# Nanobody substitutions against a Pseudomonadota recombinase family protein

Target sequence: MAKIIGYARVSTNDQNLDLQIDALKKDGCTKRNIFLDKVSGTKKDRPGLEACLAILEPGDTLLVSRRFH

Starting nanobody, numbered sequentially: QVQLVESGGGPVEAGGSLRLSCAASGRTEEIEIMAWFRQAPGKEREFLSVLFWDTGDTSIADSVKGRFTMSRDPAKITVYLQMNGLKPEDTAVYYCAALKEDLEKRPTSLSLVMDWGQGTQVTVSS

Here is the predicted structure of the unmutated complex.
């Protein structure tokens, strides 16, 4: 069965986190399949995205609440 | 669909270098990111690097940081993995992947789907 994996990149302001999680859930993602990265002015590391990509298989869907710009 | 063709693998002596290439063709306009992975026999697939197509920004896994770098040719839909200081434990099949926007819309999210290449073998002898 194909998986739906969710990814959000969030600010240090946690008020937006719940909204992004809720949006991903509405689009079919379970909470255990949601991965997060924090926006940092000096850090480019994205361990949450790396975790998503490590488990993503052909046929799976990756849902993003924001674009990767 | 996007077709991905990896090349540049082969045998190499420890301490040596290789540059892998991945050319994308087909419906490439929807590509958001491209990535490199590897899988050694009997092991799980390992994430190596990701490149964001719009900006050219990259991220490299800690296990290979300082030895591997990812880049692109801005005139083509092609990405590269430069591998330096190769070790026998780097022996694996190396895969290119592209995540592209799915045509199926979602109410609140951008939906991406992954295409994979067939892989290219890298064999590092001691």

Every structure and binding outcome here is a computed prediction, not a measurement.

## D54→G

In the binder's CDR2, D54 hydrogen-bonds to target H69. The predicted verdict on D54→G is neutral, so the starting design remains the parent. Glycine loses the contact, which suggests it contributes little here.

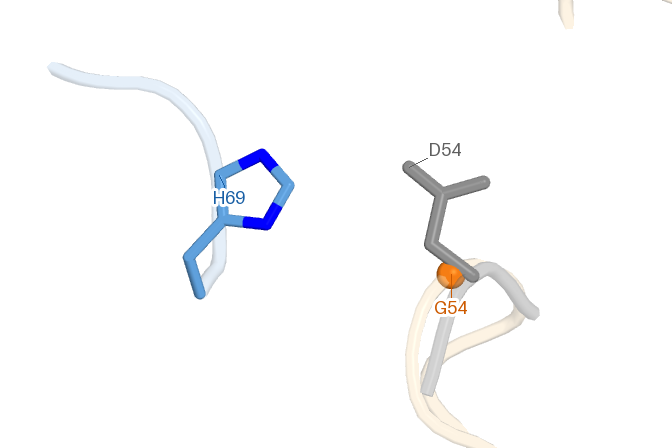
D54→G beside target H69, with the old side chain gray, the new one orange and target residues blue. Each close-up shows one of several predicted models, with close polar atoms joined by dashes; some don't hold up in repeat predictions, and the text doesn't count them.

## E32→S/E101→D/L110→K/L112→N

Binder E32 and E101 lack steady contacts, while CDR3's L110 and L112 pair backbones with target V64 and L62. This mutant is predicted to bind less tightly than the parent. It cannot be placed reliably on the target; replacing both leucines with polar residues is a plausible but unisolated cause.

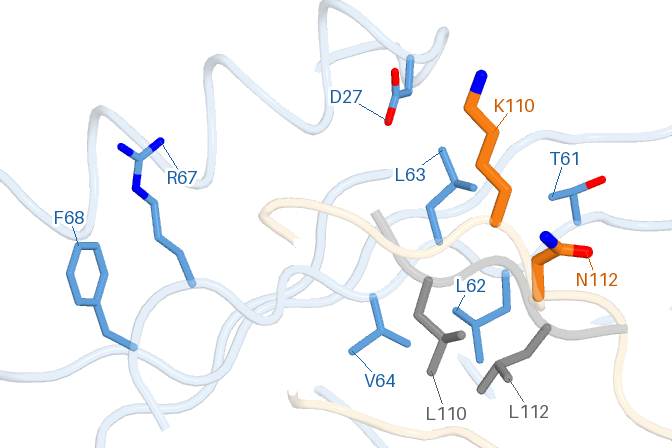
L110→K/L112→N with target D27, T61, L62, L63, V64, R67 and F68.

## D54→N

This substitution removes the binder's charge beside target H69. With D54→N in place, modeled binding appears to match the parent's. Asparagine also loses the histidine contact, again suggesting it is dispensable.

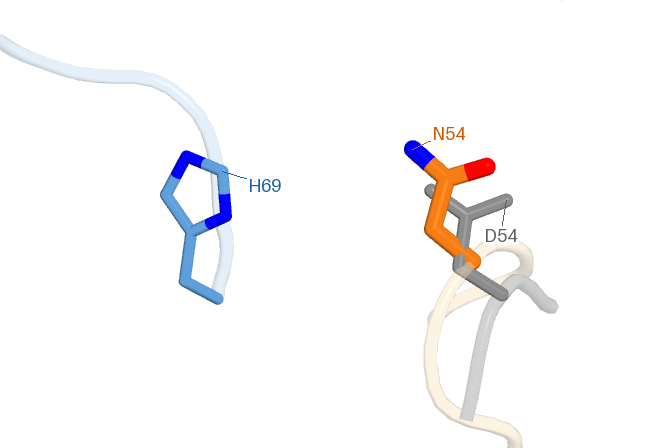
D54→N beside target H69.

## S109→V/S111→R

In CDR3, S109 hydrogen-bonds to target D27 and touches L63, while binder S111 grazes the target's T61–L63 strand. Against the parent, the predicted advantage goes to the mutant, which becomes the new parent.

Valine nestles against the target helix at A23, L24 and D27, and arginine lies along target T61 and L63. Binder E101 and R106 gain salt bridges to target R66 and D27, respectively. Fuller coverage of helix and strand may explain the gain, though neither substitution is tested alone.

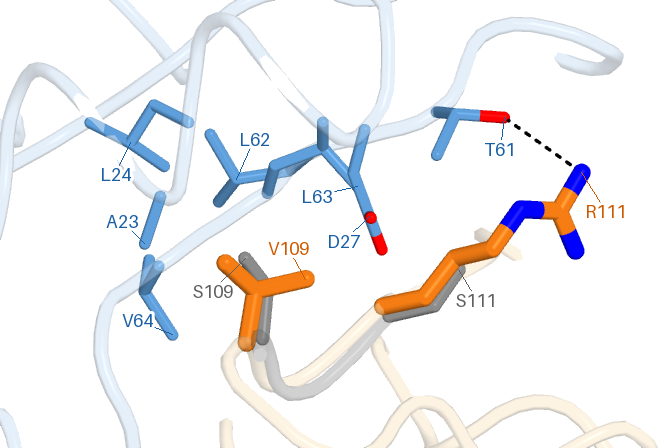
S109→V/S111→R with target A23, L24, D27 and T61–V64.

## F52→L/S59→G/R106→Y/L112→N

Binder F52 touches target R46, L49, F68 and H69; binder S59, R106 and L112 bond with target E50, D27 and L62, respectively. The computed verdict is a loss. The binder shifts, leucine keeps only target R46, and the other three positions largely disengage, so the damage may be shared.

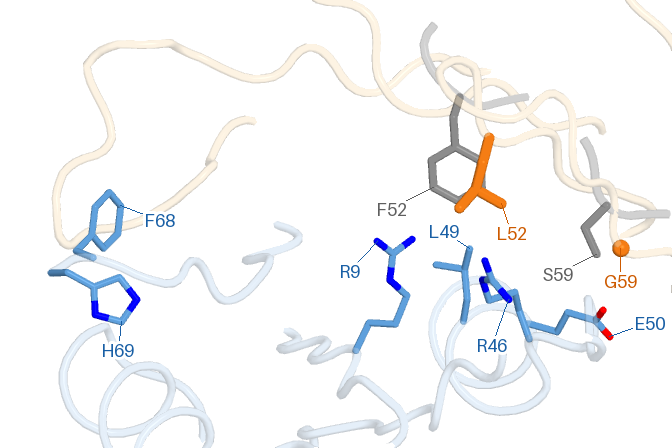
F52→L/S59→G with target R46, L49, E50, F68 and H69.

## V109→E

Binder V109 rests against target A23, L24 and D27. V109→E is expected to leave binding weaker than the parent's. Glutamate still reaches the helix but brings a negative charge near target D27, making repulsion the likely cause.

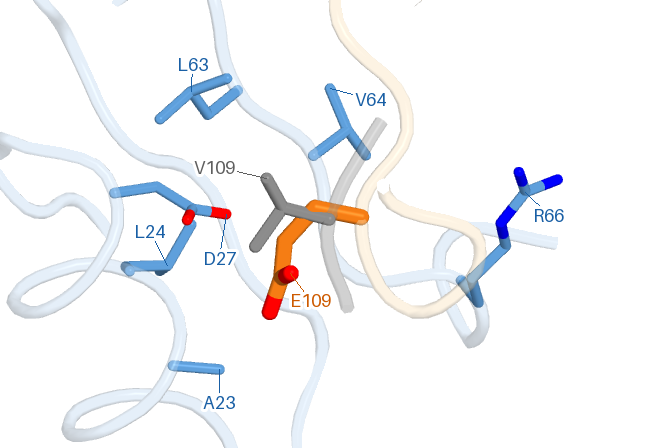
V109→E with target A23, L24 and D27.

## V113→K

CDR3's V113 only brushes target D60 and T61. With lysine in place, the binder is predicted to outbind the parent, and the substitution is carried forward. Lysine lies against target T61 and hydrogen-bonds to it and to the G59 backbone. Its length and amine probably suit polar groups that valine cannot engage.

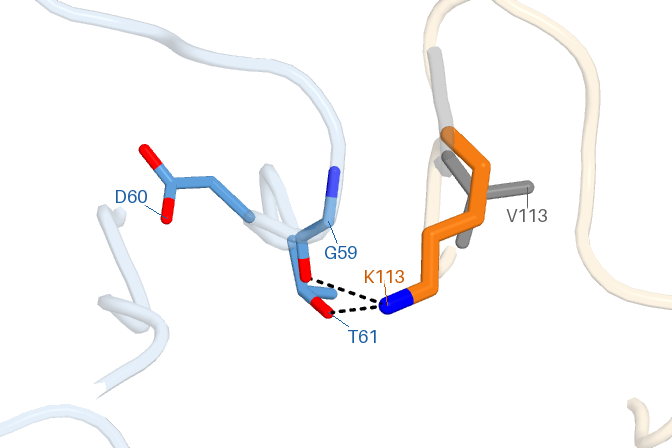
V113→K with target G59, D60 and T61.

## P107→Y/T108→S

Binder P107 skims target R66, whose backbone pairs with that of binder T108. In predicted binding, the advantage stays with the parent. Tyrosine scarcely reaches target D27, serine has no steady partner, and CDR3 loses backbone bonds to target R66, perhaps because proline helps shape the loop.

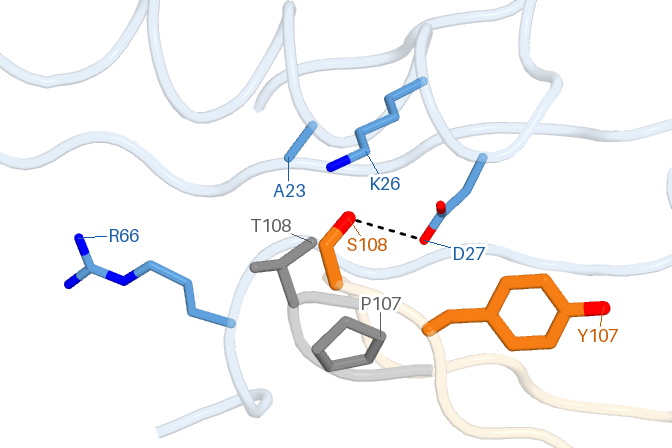
P107→Y/T108→S with target A23, K26, D27 and R66.

## L110→G/L112→V

Binder L110 and L112 pair with the target strand at V64 and L62, and the former also touches target R66. The predicted verdict is a large loss. Backbone pairing survives and valine contacts target L62, V64 and F68, but several R66 contacts disappear. Glycine's flexibility and missing side chain may be responsible, though its effect is not isolated.

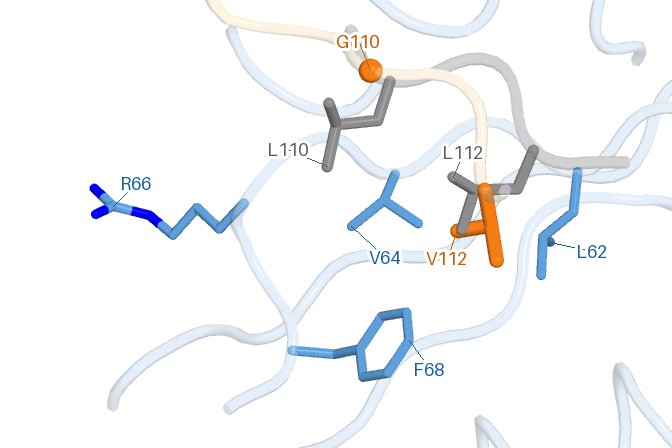
L110→G/L112→V with target L62, V64, R66 and F68.

## E101→L/K105→P/P107→R/V109→S

Binder E101 forms a salt bridge with target R66, which binder K105 and P107 graze; binder V109 covers target A23, L24 and D27. The mutant is expected to bind less tightly than the parent. Leucine touches target R67, proline has no steady contact, and arginine and serine hydrogen-bond to target D27. These bonds apparently fail to repay the lost nonpolar contact and salt bridges to target R66 and D27.

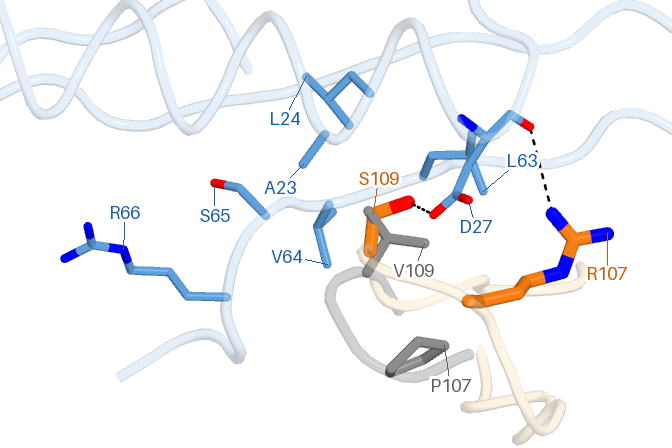
P107→R/V109→S with target A23, L24, D27 and R66.

## V50→G/F52→I/D54→E/S59→A

In CDR2, V50 touches target L49 and L53, and F52 meets target R46, L49 and H69. Binder D54 bonds to target H69, while binder S59 sits loosely near target E50. With these substitutions, the modeled binder appears to outbind the parent and replaces it.

Isoleucine contacts target R46, L49 and F68, glutamate keeps the H69 bond, and alanine settles against E50, while glycine makes little contact. Binder D57 gains a salt bridge to target R46, although binder D62 approaches the like-charged target E50. Smaller side chains may let CDR2 seat better, but the credit belongs to the set.

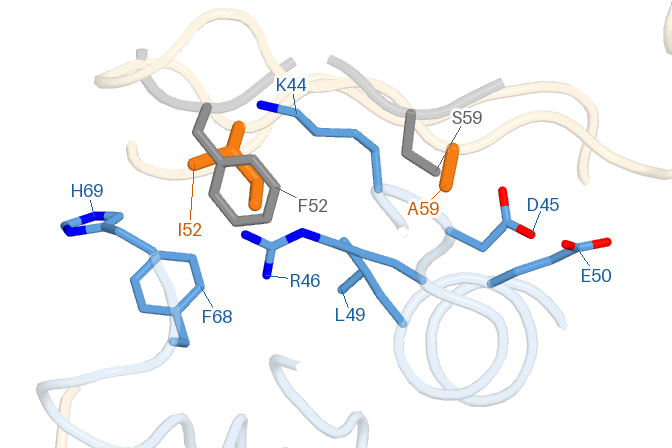
F52→I/S59→A with target R46, L49, E50, F68 and H69.

## A59→S/T108→S

Binder A59 rests on target E50, and binder T108 lightly touches target A23 and R66. Predicted binding is a tie, so the parent stays. Both serines roughly reproduce the old contacts, which probably explains the tolerance.

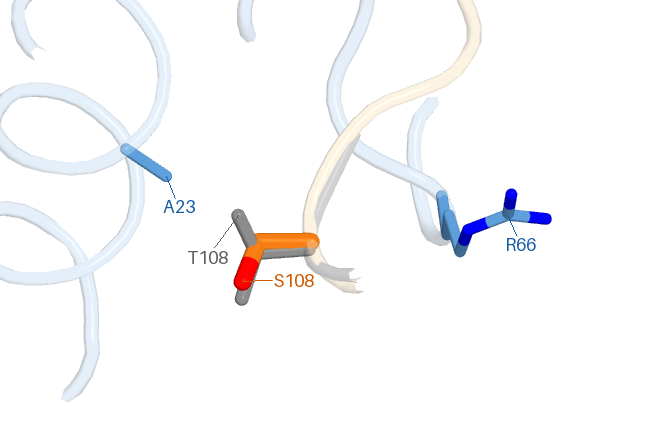
T108→S with target A23 and R66.

## T108→S/L110→P

Near the loosely engaged T108, binder L110 pairs with target V64 and touches F68. The computed verdict is a loss. Serine bonds to target D27; proline keeps the backbone pairing but trades target F68 for R66 and R67. Since T108→S was just tolerated, proline is the likelier cause.

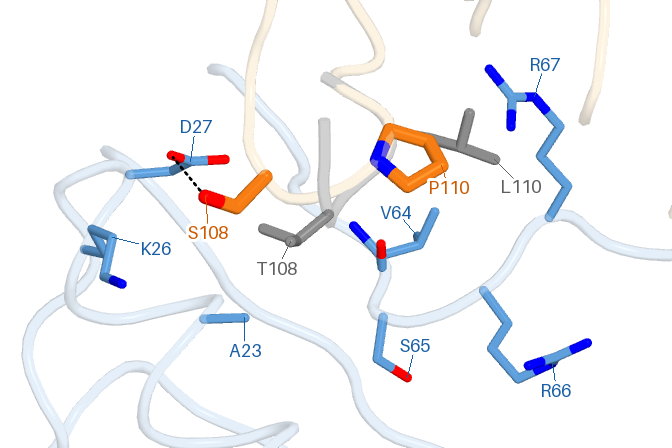
T108→S/L110→P with target A23, D27, V64, R66 and R67.

## P107→Y

The backbone of binder P107 hydrogen-bonds to target R66. P107→Y alone is predicted to loosen binding relative to the parent. Tyrosine keeps that bond and leans on target D27, which loses its salt bridge to binder R106. That loss, or a less constrained loop, may outweigh the new contacts.

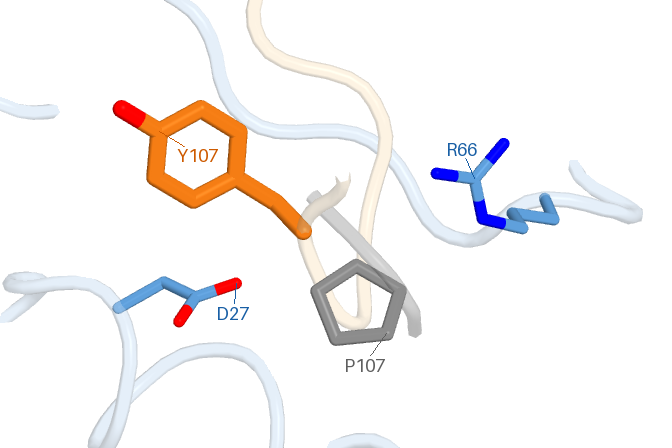
P107→Y with target D27 and R66.

## I52→V/A59→H/T108→V/V109→T

Binder I52 contacts target R46, L49 and F68, and binder A59 meets target E50. Binder T108 grazes the target's A23–D27 helix, where binder V109 sits. With these substitutions, predicted binding falls far short of the parent's.

Binder V52 retains only target F68. Histidine bonds to target E50, and binder V108 and T109 to target D27, but the target's R46 salt bridge and H69 hydrogen bond vanish. Disturbed CDR2 seating and a more polar position 109 could both contribute.

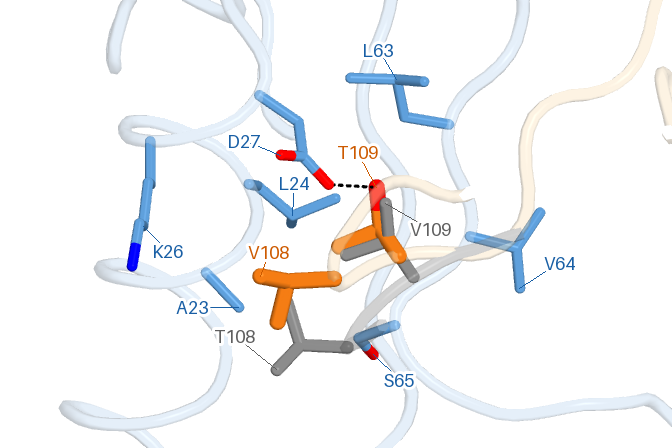
T108→V/V109→T with target A23, L24, K26 and D27.

## E101→L/T108→S

Binder E101 has no steady contact in this parent, and T108 has only glancing ones. The predicted advantage goes to the parent. Leucine finds no partner and serine pairs backbones with target R66, while binder V109 and L110 lose target D27 and F68, respectively. Serine's earlier tolerance casts suspicion on E101→L, but direct contacts at 101 offer no explanation.

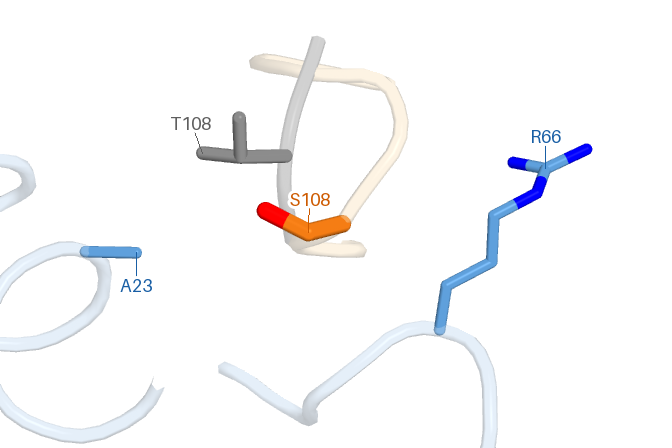
T108→S with target A23 and R66.

## L110→P

Binder L110, which lies against target V64 and F68, now changes alone. The predicted verdict is a loss. Proline again keeps the backbone bond but gives up target F68, and binder E54 loses its bond to target H69. The rigid ring probably fits this site less well than leucine.

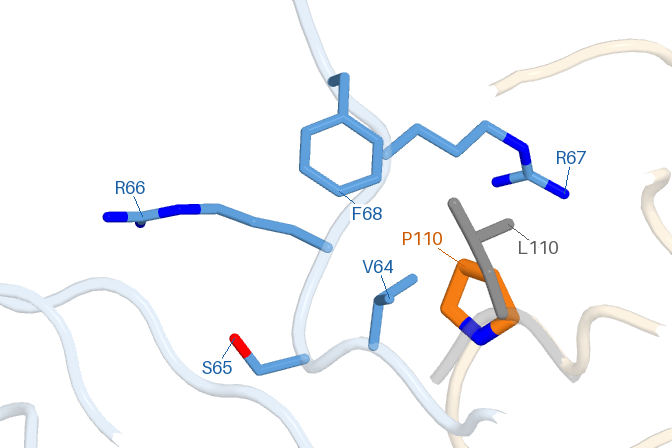
L110→P with target V64, S65, R66, R67 and F68.

## A59→S

Binder A59 sits against target E50. A59→S is expected to leave binding about as tight, and the parent is kept. Serine preserves the contact, suggesting that either small side chain fits.

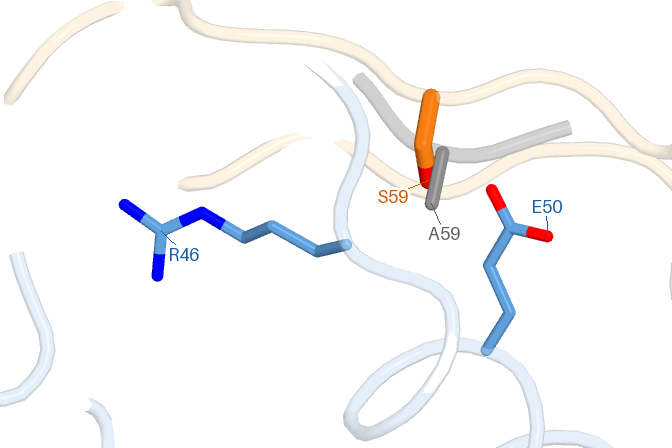
A59→S with target R46 and E50.

## The final design and what the target favors

The best design carries V50→G/F52→I/D54→E/S59→A/S109→V/S111→R/V113→K. It is predicted to bind far better than the start, with a confidently modeled interface.

Final sequence: QVQLVESGGGPVEAGGSLRLSCAASGRTEEIEIMAWFRQAPGKEREFLSGLIWETGDTAIADSVKGRFTMSRDPAKITVYLQMNGLKPEDTAVYYCAALKEDLEKRPTVLRLKMDWGQGTQVTVSS

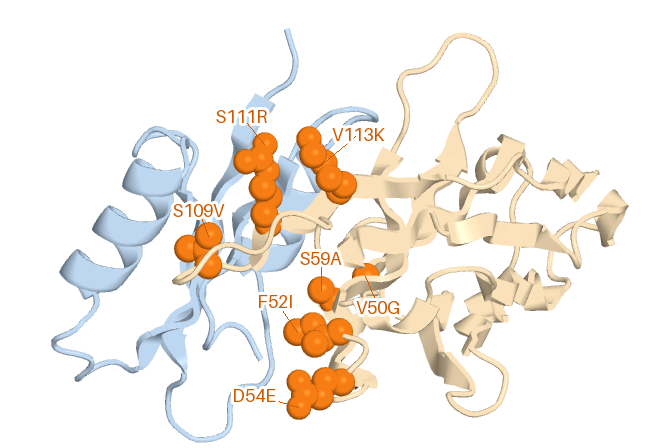
The final complex, with the target pale blue, the binder pale orange and side chains that differ from the start as orange spheres.

The predictions favor a CDR3 that pairs with the target's L62–V64 strand through leucines at 110 and 112; backbone bonds alone appear insufficient. Around these, they favor nonpolar valine at 109 against target A23 and L24, and long, basic side chains at 111 and 113 near target T61. Binder R106 forms a salt bridge with target D27, and P107 may shape the loop.

In CDR2, the favored combination is small residues at 50 and 59, isoleucine at 52 against target L49 and F68, and acids at 54 and 57 facing target H69 and R46. Binder position 54 tolerates glycine or asparagine in the starting design, and 59 and 108 tolerate serine in the final one.

The predictions argue against an acid at binder position 109, tyrosine at 107 and proline at 110. Less directly, combined mutants disfavor glycine at 110, leucine at 101, and polar residues at 109, 110 or 112.